A phenylalanine on a helix of the target, Cyclase, marks the site, with one arginine beside it and another farther along. The binder is an 81-residue helical minibinder. All structures and outcomes here are computed predictions, and none has been confirmed by experiment.

Target sequence: MATLHIEHSIVDFPLWRAAFGRFAEARRRAGVRAHHVSRPAGDPHYVVVDLEFGSVPEAEAFRTFLAHEVWSTREKSPALAGSPRTLILEPADEDH

Starting binder: PTLREISDEIMAAFMEAYTAFMSEVARLRRENGGGELEEELRRAAEIADKIYSLFMALMYDLYVTITKLEAKERARKGNGN

Predicted complex (target, then binder):
């Protein structure tokens, strides 16, 4: 199990939501099993997205695609207001 | 040019055409003011968004495929054959 964590500033949420929706099929083909969208309390110009994958390589491939082919232009990421921050997360060992 | 470079050209050409198309639909909808063309203009935008969605999904598949090709080419050159 791996999670691609993405957070970034946005121009406005409806614009972001429309753009996010246009990538639903790409997410499915990339192996995204589930997604979760959050916003910081009190900040309407920021979004937090968690995408679940079966593996780290799948998460890395999709992140690389987004960085090189999508986040690189305003037309493909019209809501983007700054550089995305990303992490690829695995379950932590909690036996301590 | 490499397959990667040509693929980027495919993406750029589509984005240029899509952007122009959606801009013209928006212009016509403003001129129409909710008049007799509204249904067709709404439908044109819907179809263009579906084309965009499928296009991006296939561009992802293509991106992964080219990445695999590049990895195999590097491995072949490293073997000296």
């Amino acid at each position: 199990m791996a999670t691609l964590h993405i957070e970034h500033s946005i121009v406005d949420f409806p614009l972001w939501r429309a753009a996010f929706g246009r990538f639903a099929e790409a997410r499915r083909r990339a192996g995204v099993r589930a997604h979760h969208v959050s916003r910081p309390a009190g900040d309407p110009h920021y979004v937090v997205v968690d995408l679940e994958f079966g593996s780290v390589p799948e998460a890395e491939a999709f992140r690389t695609f987004l960085a090189h082919e999508v986040w690189s232009t305003r037309e493909k990421s019209p809501a983007l207001a700054g550089s995305p921050r990303t992490l690829i997360l695995e379950p932590a060992d909690e036996d301590h | 040019p490499t397959l990667r470079e040509i693929s980027d050209e495919i993406m750029a050409a589509f984005m240029e055409a899509y952007t122009a198309f959606m801009s013209e639909v928006a212009r016509l909808r403003r001129e129409n003011g909710g008049g007799e063309l509204e249904e067709e203009l709404r439908r044109a935008a819907e179809i263009a968004d579906k084309i965009y969605s499928l296009f991006m999904a296939l561009m992802y598949d293509l991106y992964v495929t080219i990445t695999k090709l590049e990895a195999k080419e590097r491995a072949r050159k490293g073997n000296g054959n």

The binder's second helix lies across that phenylalanine, Phe23, and the target's Arg22, Arg29 and Phe65, while its first helix reaches target Lys76. Every replacement is made in the binder, and each candidate is compared with the baseline, the best design so far.

## Candidate 1

Tyr18Thr+Tyr60Glu replaces one tyrosine that grazes target Arg22 and another that rests on target Arg29, Ala30, Phe62 and Phe65. Predicted recognition is far poorer than in the baseline. No reliable pose emerges; burying a charge in place of the Tyr60 ring is a plausible cause.

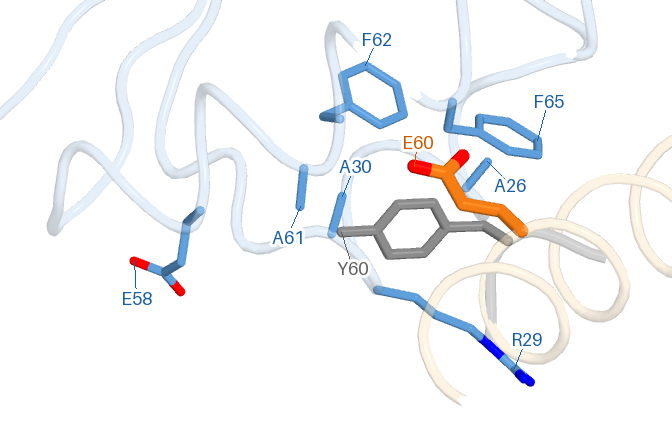
Tyr60Glu overlaid on the baseline pose, with the old side chain gray, the new one orange and target residues, including Phe62 and Phe65, blue. Throughout, dashed lines are the polar contacts of just the one model drawn; the text goes by what most predictions agree on, which may be fewer bonds.

## Candidate 2

Asp49Glu+Thr65Glu alters an aspartate that brushes target Arg22 and a threonine with no lasting contact. Binding is predicted to weaken greatly. The binder cannot be placed with confidence, and the sparse original contacts do not explain why.

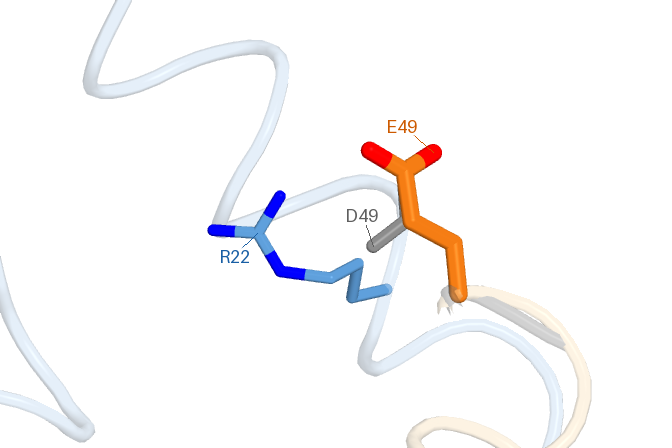
Asp49Glu overlaid on the baseline pose beside target Arg22.

## Candidate 3

Ser53Asn replaces a serine hydrogen-bonded to the backbone of target Arg22. The variant is modelled as a much weaker binder. Its pose is uncertain, and the larger amide may lack room in these surroundings.

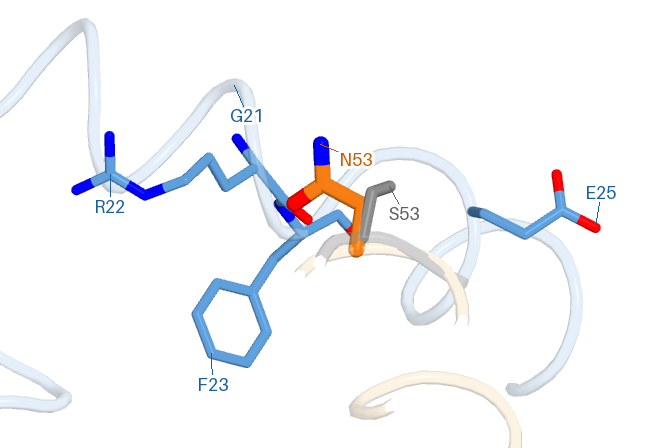
Ser53Asn overlaid on the baseline pose near target Arg22 and Glu25.

## Candidate 4

Tyr52Phe+Ala57Gly changes a ring lying on target Arg22 and Phe23 and an alanine against target Glu25 and Arg29. The modelled interface is more stable, and both replacements carry forward. Phe52 keeps the ring's contacts, while Gly57 only skims the target. Binder Ser53 gains a hydrogen bond to the target's Glu25 backbone, and binder Asp61 settles against Arg29. Losing a methyl and a hydroxyl may let the helices sit closer.

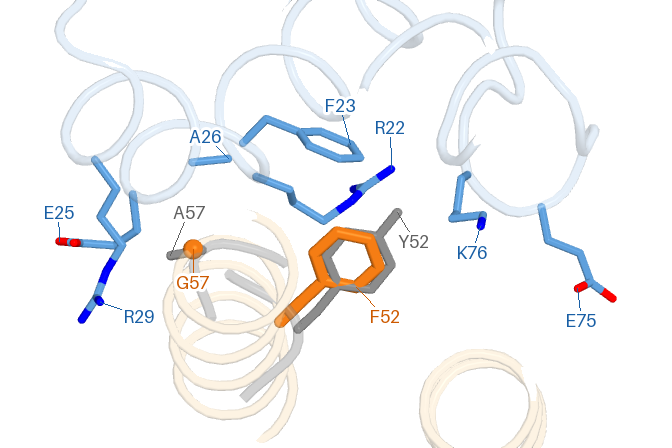
Tyr52Phe+Ala57Gly with target Arg22, Phe23, Glu25 and Arg29.

## Candidate 5

Ser53Asn+Asp61Glu alters the serine bonded to the target backbone at Arg22 and Glu25, and an aspartate salt-bridged to target Arg29. The predicted interaction benefits, making this the baseline. Asn53 bonds to the backbone of target Ala24 and Glu25, and Glu61 keeps the bridge. Since Ser53Asn alone fares badly in candidate 3, asparagine seems to depend on its neighbours, perhaps on space left by Gly57.

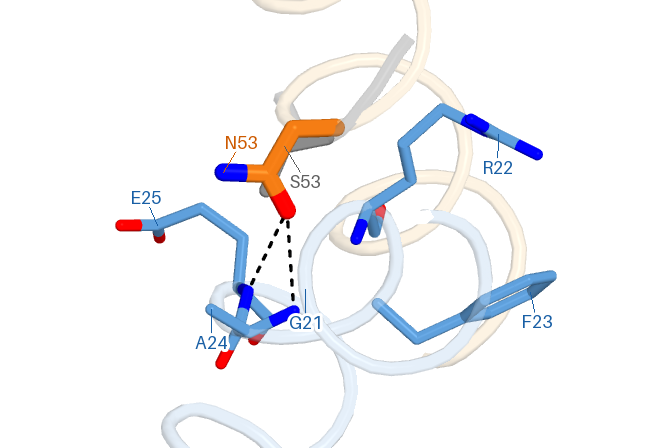
Ser53Asn with target Arg22, Ala24 and Glu25.

## Candidate 6

Phe52Ser+Gly57Glu replaces the ring on target Arg22 and Phe23 and the glycine skimming target Glu25, Ala26 and Arg29. Predicted binding deteriorates sharply. There is no dependable pose; lost ring packing and an acid crowded against Glu25 could each contribute.

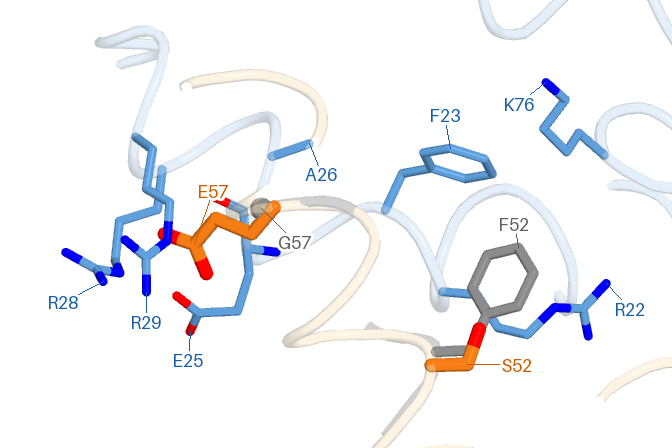
Phe52Ser+Gly57Glu overlaid on the baseline pose near target Phe23, Glu25 and Arg29.

## Candidate 7

Tyr60Ile+Tyr63Trp changes two tyrosines, the first against target Arg29, Ala30, Phe62 and Phe65, the second against target Thr64, Phe65, His68 and Glu69. Computed recognition is far poorer. The pose is unresolved, and isoleucine may be too short, tryptophan too bulky, or both.

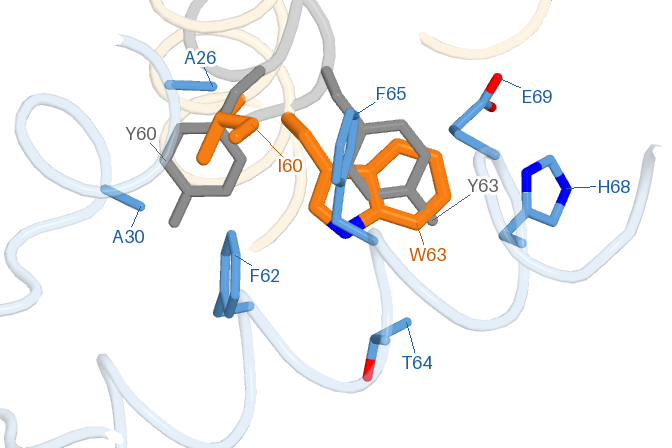
Tyr60Ile+Tyr63Trp with target Phe62, Phe65 and His68.

## Candidate 8

Asp8Glu+Glu61Leu alters a first-helix acid near the like-charged target Glu69 and the glutamate bridging to target Arg29. The prediction is for improved binding, and both join the baseline. Glu8 has no persistent contact. Leu61 lies against Arg29, which binder Leu58 leaves, and binder Tyr60 gains target Ala26. The benefit may come from eased repulsion or from nonpolar packing along the arginine's stem.

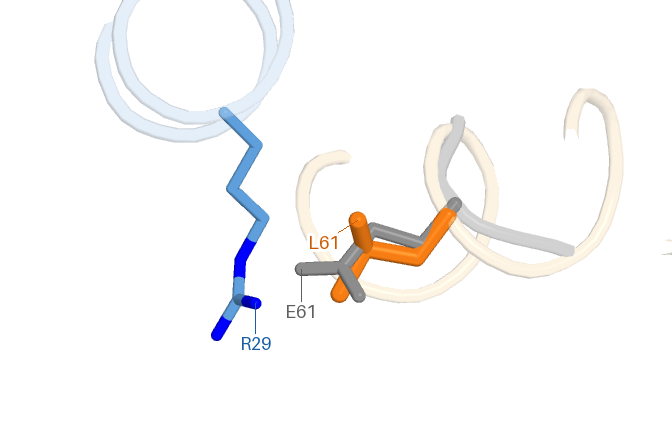
Glu61Leu beside target Arg29.

## Candidate 9

Asp49Asn+Phe52Tyr changes an acid now resting on target Arg22 and the ring touching target Arg22, Phe23 and Lys76. This variant is expected to be the weaker binder. Both residues keep their partners, except that the ring loses Lys76. The added hydroxyl may fit poorly, or the neutral amide may attract Arg22 less.

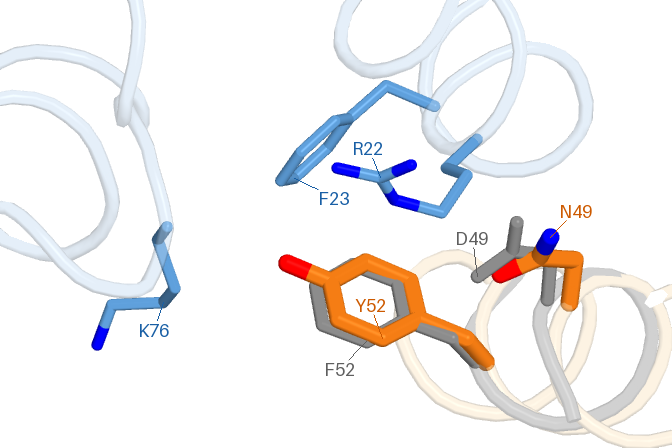
Asp49Asn+Phe52Tyr with target Arg22, Phe23 and Lys76.

## Candidate 10

Thr19Asn+Phe52Val replaces a threonine grazing target Glu75 and the ring on target Arg22, Phe23 and Lys76. The modelled interface is far less stable. Asn19 still grazes Glu75, but Val52 holds only Arg22, and binder Asn53 shifts a backbone bond from target Ala24 to Gly21. Valine is probably too short to reach Phe23.

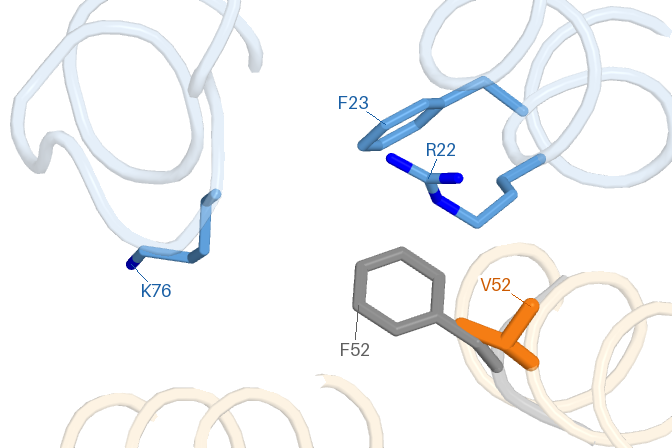
Phe52Val with target Arg22, Phe23 and Lys76.

## Candidate 11

Phe52Gln+Tyr60Ile replaces the ring over target Phe23 and the ring against target Phe62 and Phe65. The predicted interaction suffers heavily. No trustworthy pose results, plausibly because two aromatic contacts disappear together.

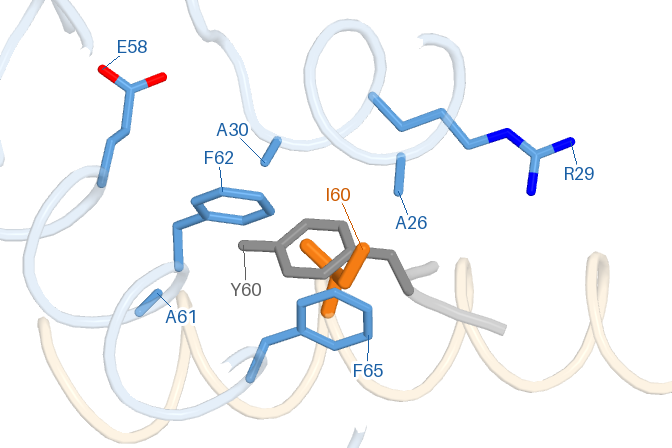
Tyr60Ile with target Arg29, Phe62 and Phe65.

## Candidate 12

Met59Tyr replaces a second-helix methionine that only brushes target Phe65. Predicted binding improves, and the variant becomes the baseline. Tyr59 lies against target Phe65 and Glu69, and binder Thr19 meets target Glu75. The ring likely covers this surface more fully, outweighing the contacts that binder Leu54 and Tyr63 lose with target Glu25 and Thr64, respectively.

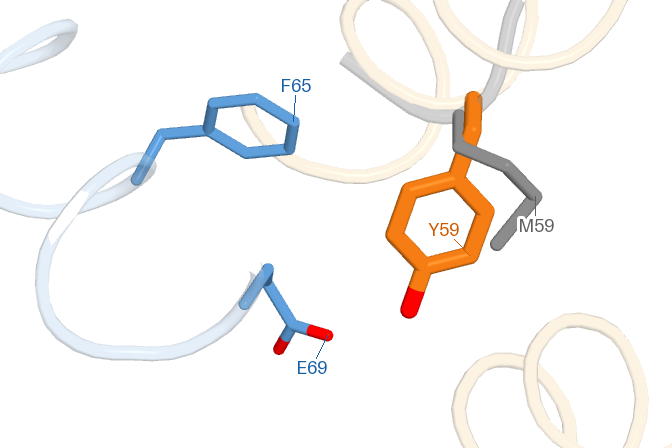
Met59Tyr with target Phe65 and Glu69.

## Candidate 13

Met11Ser+Gly57Ala changes a methionine lightly touching target Glu69 and Lys76, and the glycine facing target Glu25, Ala26 and Arg29. Predicted recognition is far poorer. Ser11 hydrogen-bonds to Lys76 and Ala57 presses on Glu25, while binder Tyr60 loses Ala26. The methyl may push the helices apart, though the missing methionine could also matter.

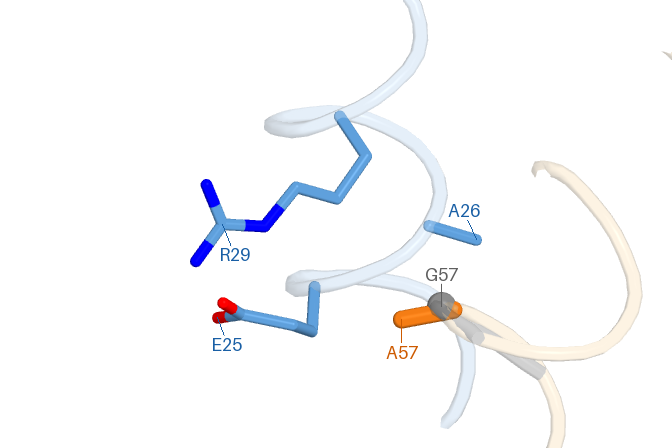
Gly57Ala with target Glu25, Ala26 and Arg29.

## Candidate 14

Phe52Glu+Tyr59Asn replaces the ring on target Arg22 and Phe23 and the ring on target Phe65 and Glu69. Computed binding is greatly weakened. Glu52 forms a salt bridge with Arg22 but leaves Phe23, and Asn59 scarcely reaches the target. The charge pair apparently cannot repay the lost packing.

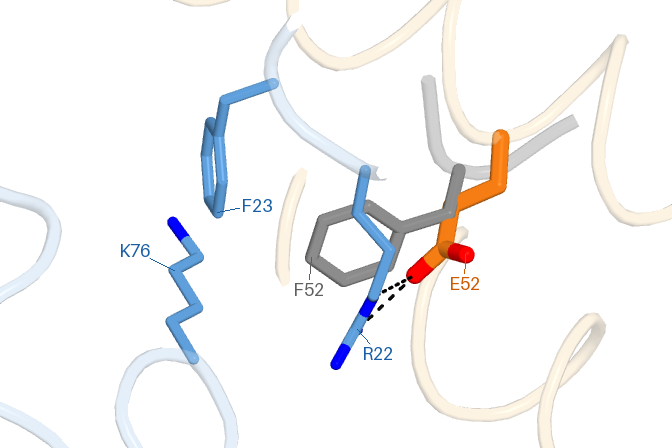
Phe52Glu with target Arg22, Phe23 and Lys76.

## Candidate 15

Phe52Ile+Tyr60Ile changes the ring on target Phe23 and the tyrosine that lies among target Ala26, Arg29, Ala30, Phe62 and Phe65, now also bonding to the Phe62 backbone. The variant is modelled as a far weaker binder. Its placement is unreliable; branched isoleucine probably mimics neither flat ring, and it has no hydroxyl to offer.

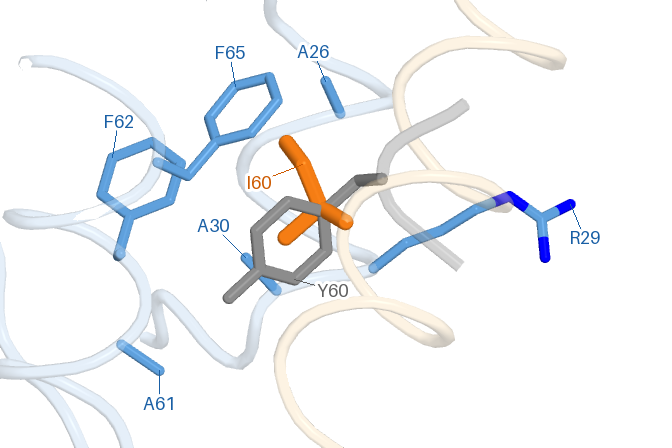
Tyr60Ile with target Ala26, Phe62 and Phe65.

## Candidate 16

Phe52Leu alone replaces the ring on target Arg22 and Phe23. The predicted interface is much less stable. Leu52 keeps Arg22 but loses Phe23, and binder Thr19 parts from target Glu75. This isolated change suggests that hydrophobicity is not enough here without a ring's reach and shape.

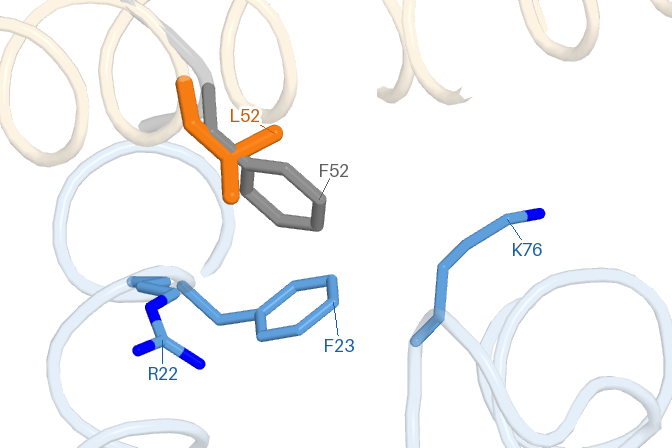
Phe52Leu with target Arg22, Phe23 and Lys76.

## Candidate 17

Asn53Ala+Met56Tyr alters the amide bonded to the target backbone at Ala24 and Glu25, and a methionine on target Phe23 and Lys76. The computed interaction suffers severely. Ala53 loses those bonds. Tyr56 touches target Phe23, Phe65 and Val70 and bonds to the Glu69 backbone, while binder Tyr60 loses target Ala26. Either the missing amide or the added bulk may be responsible.

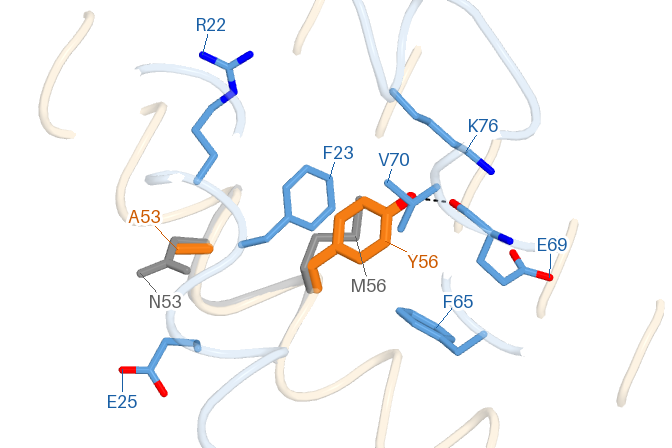
Asn53Ala+Met56Tyr with target Phe23, Glu25, Phe65 and Val70.

## The best-ranked design

Candidate 12 ranks highest, with predicted binding far better than that of the start. It carries Asp8Glu+Tyr52Phe+Ser53Asn+Ala57Gly+Met59Tyr+Asp61Leu.

Final binder: PTLREISEEIMAAFMEAYTAFMSEVARLRRENGGGELEEELRRAAEIADKIFNLFMGLYYLLYVTITKLEAKERARKGNGN

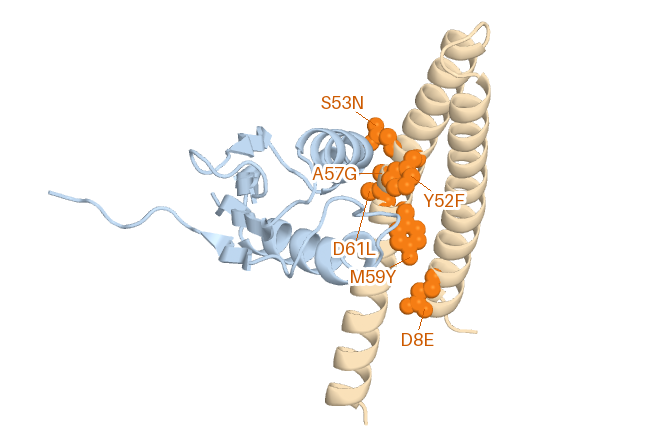
The final complex, with the target pale blue, the binder pale orange and side chains that differ from the start as orange spheres.

## What the target wants

The predictions favor a helix that presents aromatic rings to the target's phenylalanines. The clearest cases, each tested singly, are binder Phe52 on target Arg22 and Phe23, and binder Tyr59 on target Phe65 and Glu69. Binder Tyr60 spans two target helices, and every candidate lacking it ranks far lower, though always with a second replacement. Binder Met56 and Tyr63 extend this packing.

Between the rings, the predictions favor glycine at binder position 57 and, in that setting, asparagine at 53 to bond with the target backbone. Leucine at 61 serves against target Arg29 without a salt bridge, paired with a glutamate at 8 that makes no steady contact. Binder Asp49 complements target Arg22.

They disfavor aliphatic or polar non-aromatic side chains at binder position 52 and, on the evidence of paired replacements, the loss of the ring at 60 or any added bulk at 57. New hydrogen bonds and salt bridges do not rescue candidates that give up this close packing.